# An antibody Fv against Cas2

The target was Cas2 from Bacillales, a CRISPR-associated protein involved in acquiring new spacers. Its site consisted mostly of helices and neighbouring loops, where charged side chains lay among aromatic and aliphatic ones.

Target sequence: MASEVYVFSYVCAFKEDWTNRCIDERMSKLYDIRKIYHALYMIKTTKDVELLEKYLVECFDNKDAYFLVDITDKPNRYKNIDSTDITIWLDDI

Starting Fv: VH: QVQLVQSGAEVKKPGSSVKVSCKASGGTISDALVSWVRQAPGQGLEWMGWIFSAFDATNYAQKFQGRVIITADESSNTAYMELNSLKSEDTAVYYCAKRDKGPSLGRGFEPPERVEIWGQGTMVTVSS VL: DIVLTQTPLSLPVSLGDQASISCRSSQSLLYSYGNTFLHWYLQKPGQSPKLLIYKVSNRASGVPDRFSGSGSGTDFTLKISRVEAEDLGVYFCSQEGYKPIFTFGAGTKLELK

Computed backbone of the complex, before any changes:
């Protein structure tokens, strides 16, 4: 099955960050991810987006917000990222 | 209605291994954390580890790290817990538990709800 | 590792009594946003554990309102306002860390005098 690339971002309030630790731990179990910035990840997977969401949402309270967006083969723009590595990684699907 | 049915009781010798199965029906095994918890006779509950099998993600309690292997088979909708190098103090009832989340998937307004389903338990006796 | 200490280990009661069970954590369980992942279970003889209270004070589905949970930081309490025969068994507190990692108290046996 072909891989799809997702952007995952969340808002954890401005305080001590249990959710960030939880998400970092969950991401460490995934094989093909790029952490772009605090609370911003790109995830390459062949698995269903609903399964990915179920896996990540265990870290969230019902007051936390997140976006999970499929960007596979979509126009994308970025700046001030290690563009050599991320460009190659994005194209390897 | 999700149900978890575990394999039958086992009697094992010290130094051997046991593999307990946990089959889900009425739901899937791969879309939530499945934990293994044991209870020695007359004792409290002890968490051993979990798996989220859709991503082959596992975490083990430090006490069991290196002796426990938790796996799942999506085609049979079954999770497994294997405990190696058995000792007499491993005599216990072993439970699997699946935590269903109530968060909406994607676009819902459904309130969060905590649902836990436990298997019936599997007695493992380790004796010479 | 977080250790949960329950008191008492045995609680003899008469039906209709109020019962109170304590769980003390070796470390504060107060996390971001005031979240505390401290849960209570009841295990009746010959049965699997059943979730009663999650996140300190939230009753699980189907749990009667005579059960209430409270507490903060390191000290937590389960109360039963009027004990019924179906409430007898062993009560466990548990906590859930962020990985998650779970620990349980040793249990409190609620039994008839």
């Amino acid at each position: 099955m072909a891989s799809e690339v997702y952007v995952f971002s969340y808002v954890c309030a401005f305080k001590e960050d249990w959710t960030n630790r939880c998400i970092d731990e969950r991401m460490s179990k995934l094989y093909d991810i790029r952490k772009i910035y605090h609370a911003l990840y790109m995830i390459k997977t062949t698995k269903d987006v609903e399964l990915l969401e179920k896996y990540l949402v265990e870290c969230f309270d019902n007051k936390d917000a997140y976006f999970l967006v499929d960007i596979t083969d979509k126009p994308n723009r970025y700046k001030n990222i290690d563009s050599t590595d991320i460009t190659i990684w994005l194209d390897d699907i | 209605q999700v149900q978890l049915v575990q394999s039958g009781a086992e009697v094992k010798k010290p130094g051997s291994s046991v593999k307990v199965s946990c089959k889900a029906s009425g739901g899937t095994i791969s879309d939530a954390l499945v934990s293994w918890v044991r209870q020695a006779p007359g004792q409290g509950l002890e968490w051993m580890g979990w798996i989220f099998s859709a991503f082959d993600a596992t975490n083990y309690a430090q006490k069991f790290q290196g002796r426990v292997i938790i796996t799942a088979d999506e085609s049979s909708n079954t999770a497994y817990m294997e405990l190696n190098s058995l000792k007499s103090e491993d005599t216990a009832v072993y439970y699997c538990a699946k935590r269903d989340k109530g968060p909406s998937l994607g676009r819902g307004f459904e309130p969060p709800e905590r649902v836990e389903i436990w298997g019936q338990g599997t007695m493992v006796t380790v004796s010479s | 590792d977080i250790v949960l200490t329950q008191t008492p280990l045995s609680l003899p009661v008469s039906l209709g009594d109020q019962a109170s069970i304590s769980c003390r954590s070796s470390q504060s369980l107060l996390y971001s946003y005031g979240n505390t992942f401290l849960h209570w279970y009841l295990q009746k003889p010959g049965q699997s554990p059943k979730l009663l209270i999650y996140k300190v004070s939230n009753r699980a589905s189907g749990v009667p309102d005579r059960f209430s949970g409270s507490g903060s930081g390191t000290d937590f309490t389960l109360k039963i306002s009027r004990v019924e025969a179906e409430d007898l068994g062993v009560y466990f507190c548990s906590q859930e860390g962020y990985k998650p990692i779970f620990t349980f108290g040793a249990g409190t046996k609620l039994e008839l005098k």

All structures and binding outcomes were computed with a model, and none was measured. Numbering is sequential along each chain, and Fv residues are marked heavy or light. Each step mutated the parent sequence, meaning the best design up to that point.

## The heavy loops and the light-chain aromatics

Step 1 combined heavy D31Y, heavy S104R and light F37R. Heavy D31 had formed a salt bridge with target K54, heavy S104 had grazed target Y66, and light F37 had rested on target W18. Set against the parent sequence, the variant was indistinguishable in predicted binding and was not kept. The tyrosine lay against target L51 and K54, heavy R104 found no steady partner, and light R37 added a hydrogen bond to the target E58 backbone. Losing the salt bridge and other heavy-chain contacts may have offset these gains.

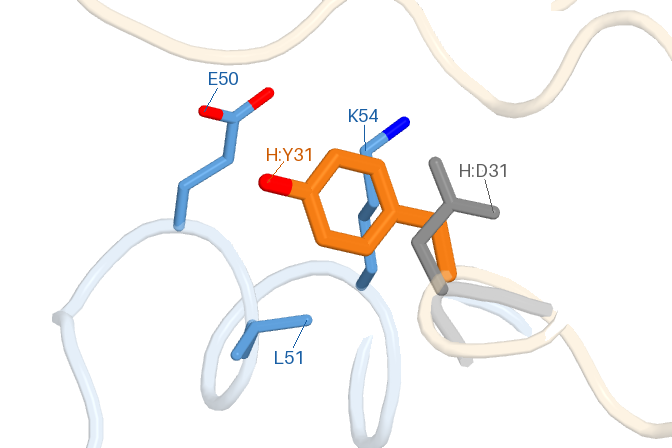
Heavy D31Y near target E50, L51 and K54, with the old side chain gray, the new one orange and target residues blue. Dashes in these pictures mark polar contacts in a single prediction; the discussion ignores those that don't recur across predictions.

Step 2 introduced heavy F55P and light Y31P. Heavy F55, in CDR-H2, had nestled among target L30, K47, L51, L52 and Y55, while light Y31 had touched target W18. The modelled interaction lost strength against the parent sequence. No reliable pose emerged. Proline cannot replace an aromatic surface and also constrains the backbone, so either mutation could have been responsible.

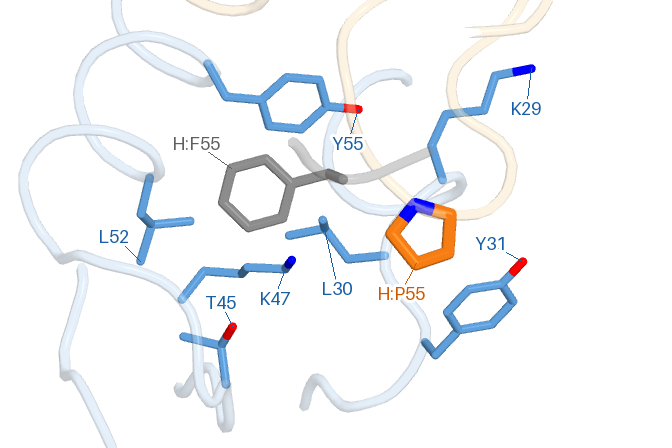
Heavy F55P laid onto the earlier pose, with target K29, L30, Y31, T45, K47, L52 and Y55.

Step 3 made heavy D31E, heavy A54F and light P100Q. The old residues had, respectively, paired with target K54, touched target L51 and brushed target R26. By the model's reckoning, the variant was a weaker binder than the parent sequence. It could not be placed confidently, so crowding by the much larger phenylalanine remained only a guess.

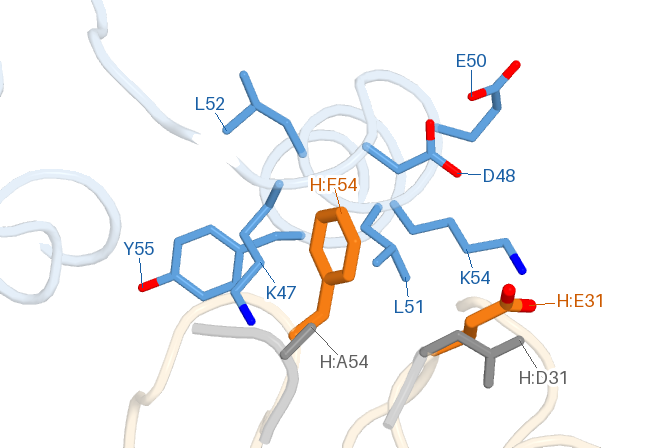
Heavy A54F and D31E laid onto the earlier pose, with target K47, D48, E50, L51, L52, K54 and Y55.

Step 4 paired heavy F55R with light Y98L. Heavy F55 had occupied the leucine-rich patch beside target Y55, and light Y98, in CDR-L3, had covered target W18, R21, C22 and E25. For predicted binding, the pair was detrimental. The pose was uncertain, but placing a charge among leucines or removing a broad tyrosine contact could each have been costly.

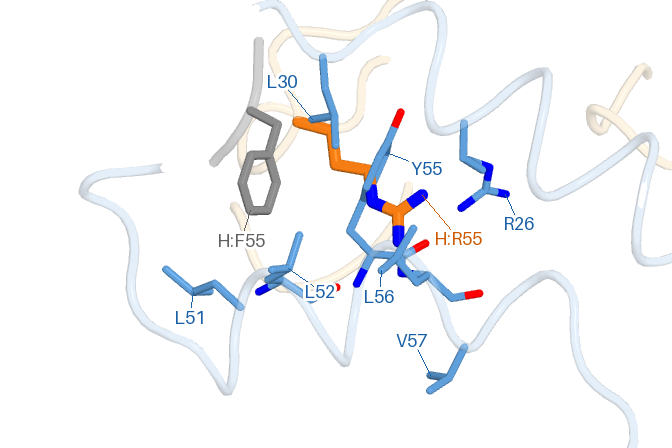
Heavy F55R laid onto the earlier pose, with target R26, L30, L51, L52, Y55, L56 and V57.

Step 5 made heavy L33Y alone, in CDR-H1, where the leucine had leaned on target E58. In the model, the variant performed far better than the parent sequence and replaced it. The tyrosine packed against target R26, Y55 and E58, and hydrogen-bonded to target R26 and the target Y55 backbone. Heavy N59 also gained a hydrogen bond to target E25. A ring tipped with a hydroxyl probably suited this spot because it offered both packing and polar partners.

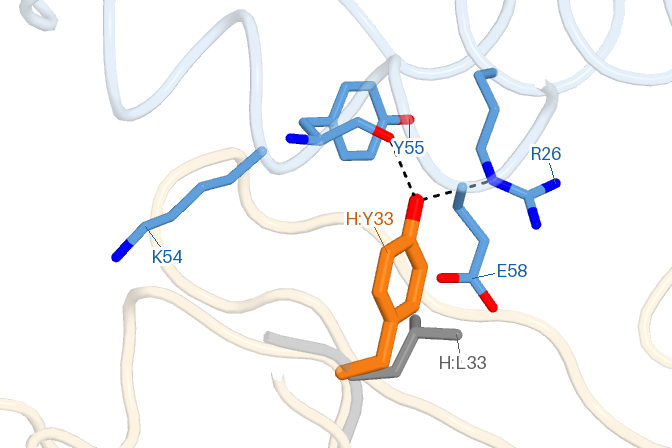
Heavy L33Y with target R26, K54, Y55 and E58.

## CDR-H3 and CDR-L1

Step 6 introduced heavy S104R and heavy E113R in CDR-H3, where neither old residue had held a steady target contact. The variant was expected to bind more strongly than the parent sequence, and both mutations were carried forward. Heavy R104 formed a salt bridge with target E53, which it had not done in step 1, while heavy R113 stayed unengaged. The bridge or the added positive charge near an acidic surface may have helped, though neither mutation was tested alone.

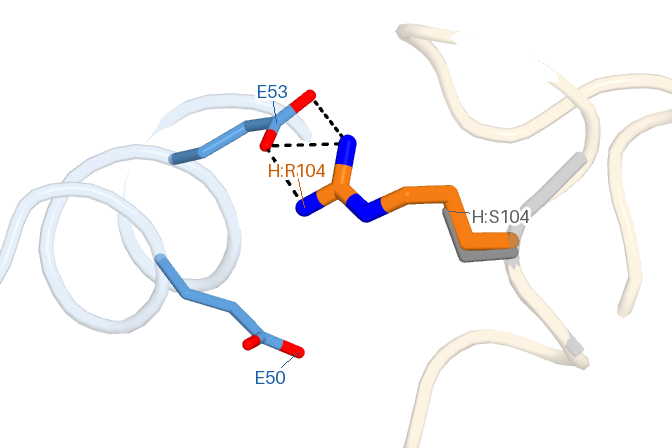
Heavy S104R with target E50 and E53.

Step 7 combined heavy K101T and light S32Q. The lysine had touched target V57 and paired with target E58, and the serine had contacted target E16. Compared with the parent sequence, the variant was superior in predicted binding and took its place. The threonine only skimmed target K54, and the glutamine lay against target D17. These contacts did not explain the gain, which came despite a lost salt bridge.

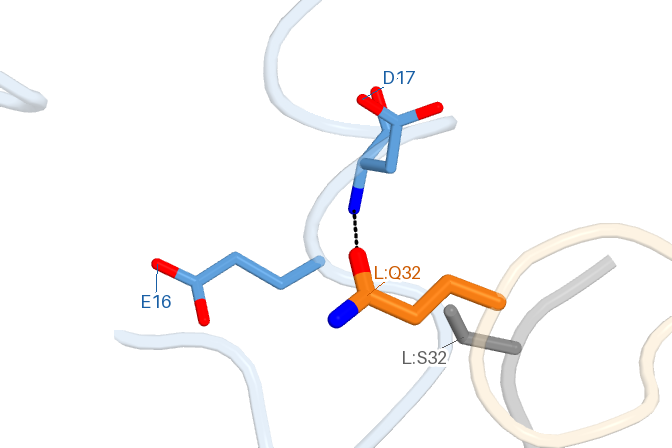
Light S32Q with target E16 and D17, the old binder laid onto the new pose.

Step 8 made light F37Y, adding a hydroxyl to the CDR-L1 ring that had rested on target W18. The modelled interaction kept the strength of the parent sequence, which was retained. The tyrosine made only glancing contact with target F60 and D61, suggesting that this ring's packing against target W18 was dispensable here.

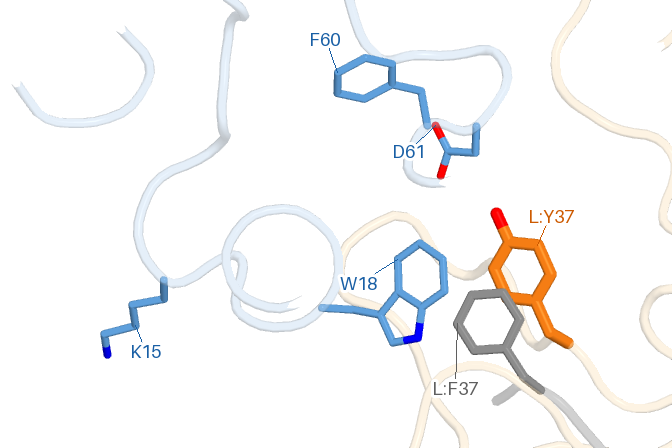
Light F37Y with target K15, W18, F60 and D61.

Step 9 brought together light Y31W, Y33N and P100Y. Light Y31 had touched target W18, light Y33 had lain along target F14, K15 and E16, and light P100 had lacked a steady partner. The model rated the variant a stronger binder, and it became the parent sequence. The tryptophan spanned target D17, W18 and R21, the asparagine hydrogen-bonded to target D17, and the new tyrosine brushed target R26. Heavy N59 also reached target K29. The broader ring and the new hydrogen bond were plausible contributors, but their effects could not be separated.

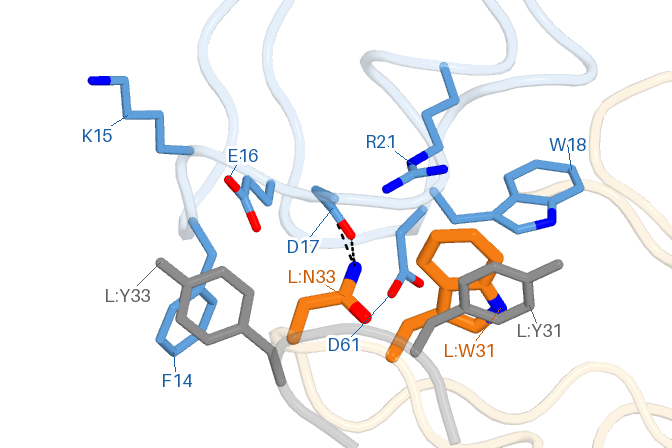
Light Y33N and Y31W with target F14, K15, E16, D17, W18, R21 and D61.

Step 10 repeated light F37Y in this new background, where the phenylalanine still met target W18. For predicted binding, the mutation was neutral, and it was not kept. This time the tyrosine stayed on target W18 and hydrogen-bonded to target D61, while heavy T101 settled against target K54. The hydrogen bond may merely have replaced bonds to water.

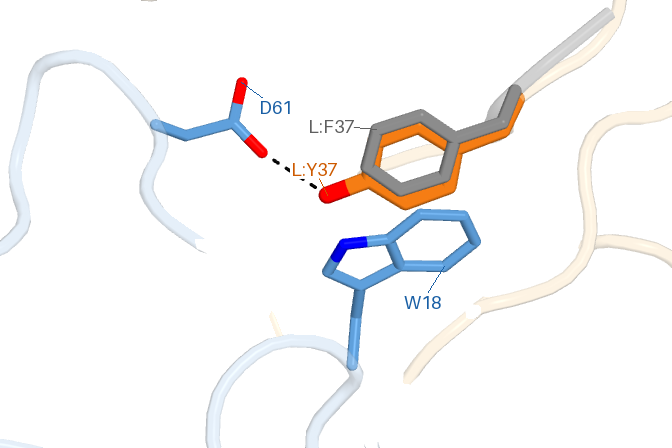
Light F37Y with target W18 and D61.

## Around target K29, Y55 and E58

Step 11 combined heavy A57D, heavy R114F and light F37R. Heavy A57 had sat against target K29 and Y55, heavy R114 had grazed target W18, E58 and F60, and light F37 had touched target W18. In the model, the variant performed far worse than the parent sequence. The aspartate formed a salt bridge with target K29, as did light R37 with target E58, while heavy F114 made no lasting contact. However, the pose shifted and heavy Y33 lost its packing against target R26 and Y55, which probably outweighed the new bridges.

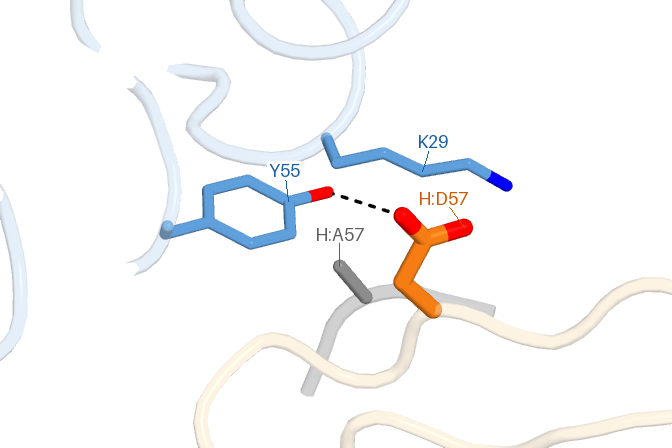
Heavy A57D with target K29 and Y55.

Step 12 made heavy F52Y, heavy R99K and light K99S. Heavy F52 had pressed on target K54 and Y55, heavy R99 had formed a salt bridge with target E58, and light K99 had touched target E25. The variant was expected to bind far more weakly than the parent sequence. Heavy K99 and light S99 kept those contacts, and the tyrosine left target K54 while hydrogen-bonding to the backbone of target L51 and Y55. Elsewhere, heavy F109 lost target V57 and light N35 lost target D61, hinting that neighbouring loops had been disturbed.

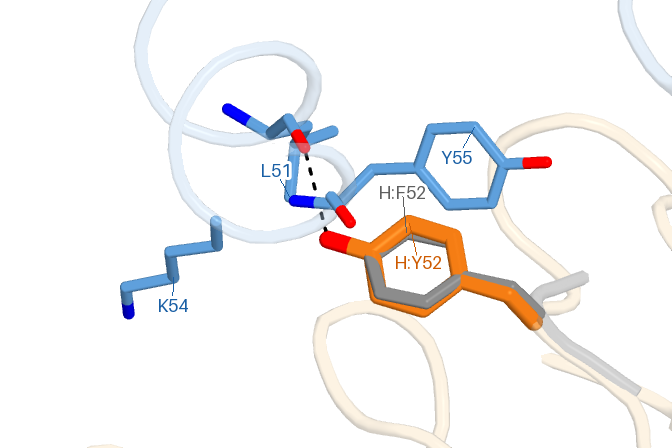
Heavy F52Y with target L51, K54 and Y55.

Step 13 tested heavy A57R alone, replacing the small CDR-H2 side chain beside target K29 and Y55. Set against the parent sequence, its predicted binding was far inferior. The model found no dependable pose. Arginine was probably too bulky there, and its charge may have repelled target K29.

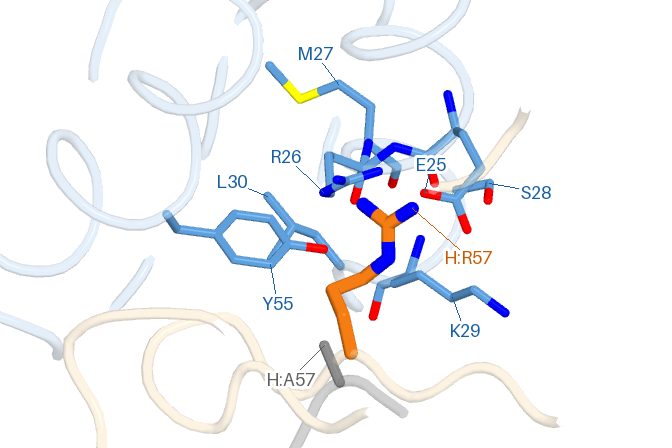
Heavy A57R laid onto the earlier pose, with target E25, R26, M27, S28, K29, L30 and Y55.

Step 14 paired heavy R99K with light F37V, at positions that had contacted target E58 and W18, respectively. The computed interaction lost strength against the parent sequence. Both new residues kept those partners, but heavy F109 came away from target E53 and K54, and light N35 lost its hydrogen bond to target D61. The smaller side chains may have supported the surrounding loops less well.

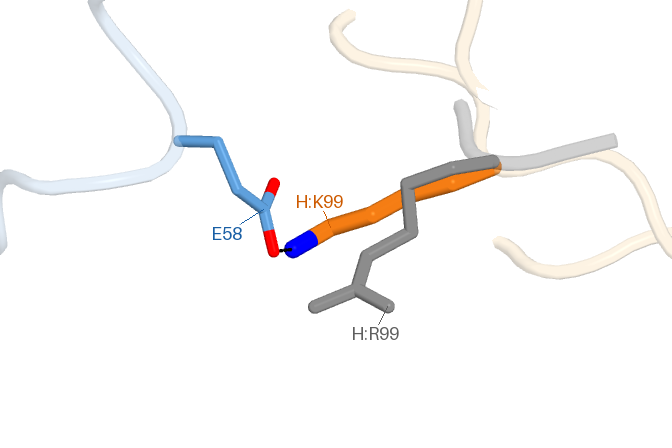
Heavy R99K with target E58.

Step 15 combined heavy R99K with heavy F109P. The arginine had paired with target E58, and the phenylalanine had covered target E53, K54 and V57. By the model's reckoning, this was a far weaker binder than the parent sequence. Lysine again preserved the salt bridge, but the proline had no steady contact and heavy P111 left target N62. Losing the ring probably hurt, although heavy R99K could have shared the blame.

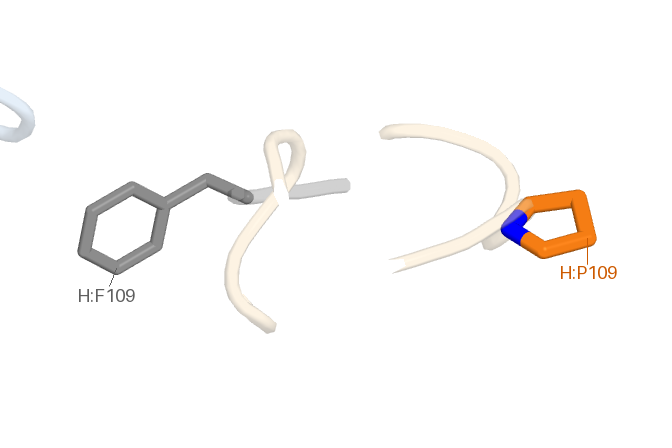
Heavy F109P, the old binder laid onto the new pose, with no target residue close enough to draw.

## The leucine-rich patch and the region around target W18

Step 16 introduced heavy F55L, heavy A57M and light W31Y. Heavy F55 had filled the leucine-rich patch, heavy A57 had met target K29 and Y55, and light W31 had spanned target D17, W18 and R21. For predicted binding, the combination was severely detrimental. In a shifted pose, both new heavy residues touched only target Y55, and light Y31 had no stable partner. Hydrophobic character alone apparently could not substitute for shape.

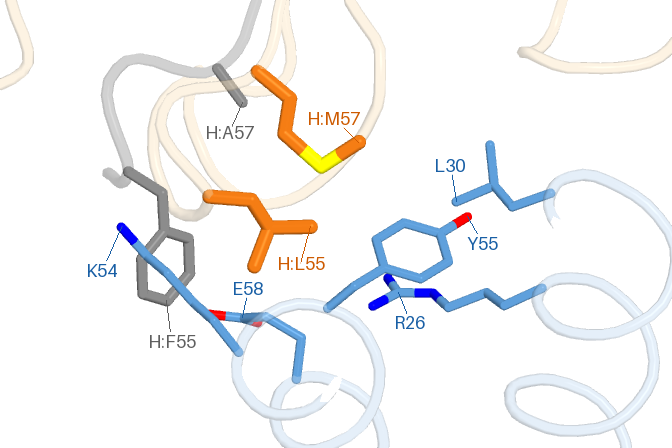
Heavy F55L and A57M with target R26, L30, K54, Y55 and E58, the old binder laid onto the new pose.

Step 17 made light F37L alone, replacing the ring beside target W18. The variant was predicted to perform far worse than the parent sequence. Leucine still touched target W18, yet heavy N59 lost target E25 and K29, and heavy F109 lost target E53. A flat group here may have helped position the two chains, which would fit the tolerance of tyrosine and, in step 1, arginine. The contacts did not explain why the valine-containing variant suffered less.

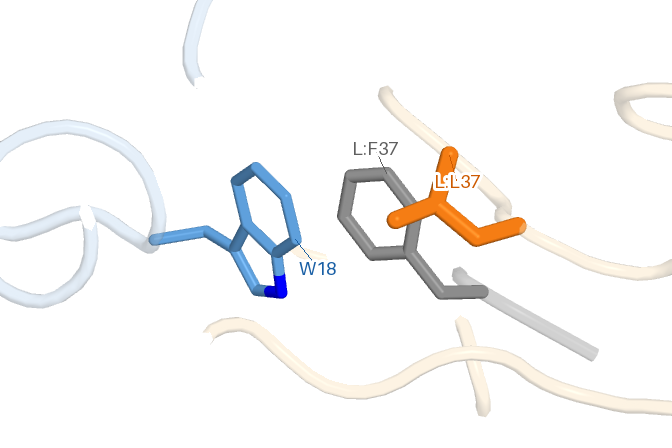
Light F37L with target W18.

Step 18 combined heavy S30Y, light N33R and light E96I. Heavy S30 had skimmed target L51, light N33 had hydrogen-bonded to target D17, and light E96 had sat near the like-charged target E58. The variant was expected to show weaker binding than the parent sequence. The tyrosine met target L51 and hydrogen-bonded to target K47, and the isoleucine removed the like-charge pairing. However, light R33 did not hold target D17, and heavy N59 lost target E25 and K29, which may have cost more than was gained.

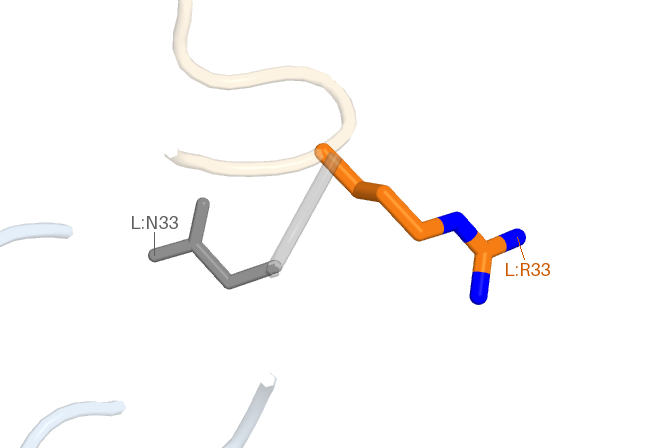
Light N33R, the old binder laid onto the new pose, with no target residue close enough to draw.

## The whole interface

The best design came from step 9 and was predicted to bind far better than the starting Fv, with a confidently modelled interface. It carried heavy L33Y, K101T, S104R and E113R, together with light Y31W, S32Q, Y33N and P100Y.

Final Fv: VH: QVQLVQSGAEVKKPGSSVKVSCKASGGTISDAYVSWVRQAPGQGLEWMGWIFSAFDATNYAQKFQGRVIITADESSNTAYMELNSLKSEDTAVYYCAKRDTGPRLGRGFEPPRRVEIWGQGTMVTVSS VL: DIVLTQTPLSLPVSLGDQASISCRSSQSLLWQNGNTFLHWYLQKPGQSPKLLIYKVSNRASGVPDRFSGSGSGTDFTLKISRVEAEDLGVYFCSQEGYKYIFTFGAGTKLELK

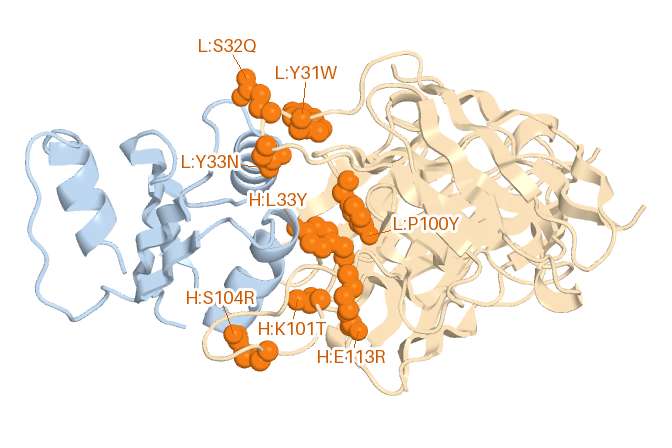
The final complex, with the target pale blue, the binder pale orange and side chains that differ from the start as orange spheres.

The predictions favored aromatic packing supported by well-placed polar groups. The clearest evidence was for tyrosine at heavy 33, among target R26, Y55 and E58, and for phenylalanine or tyrosine over leucine at light 37. Combined mutations also pointed to heavy F55 in the leucine-rich patch, heavy F109 over target E53, K54 and V57, and light W31 and Y98 around target W18. Among polar contacts, the favored designs paired heavy R99 with target E58, heavy R104 with target E53, and light N33 with target D17.

The predictions favored keeping alanine at heavy 57 and disfavored replacing the contact rings with proline or aliphatic residues. Every variant with lysine at heavy 99 also fared worse in the model, although that mutation was never isolated. New salt bridges and hydrogen bonds brought no predicted benefit when established contacts elsewhere came loose.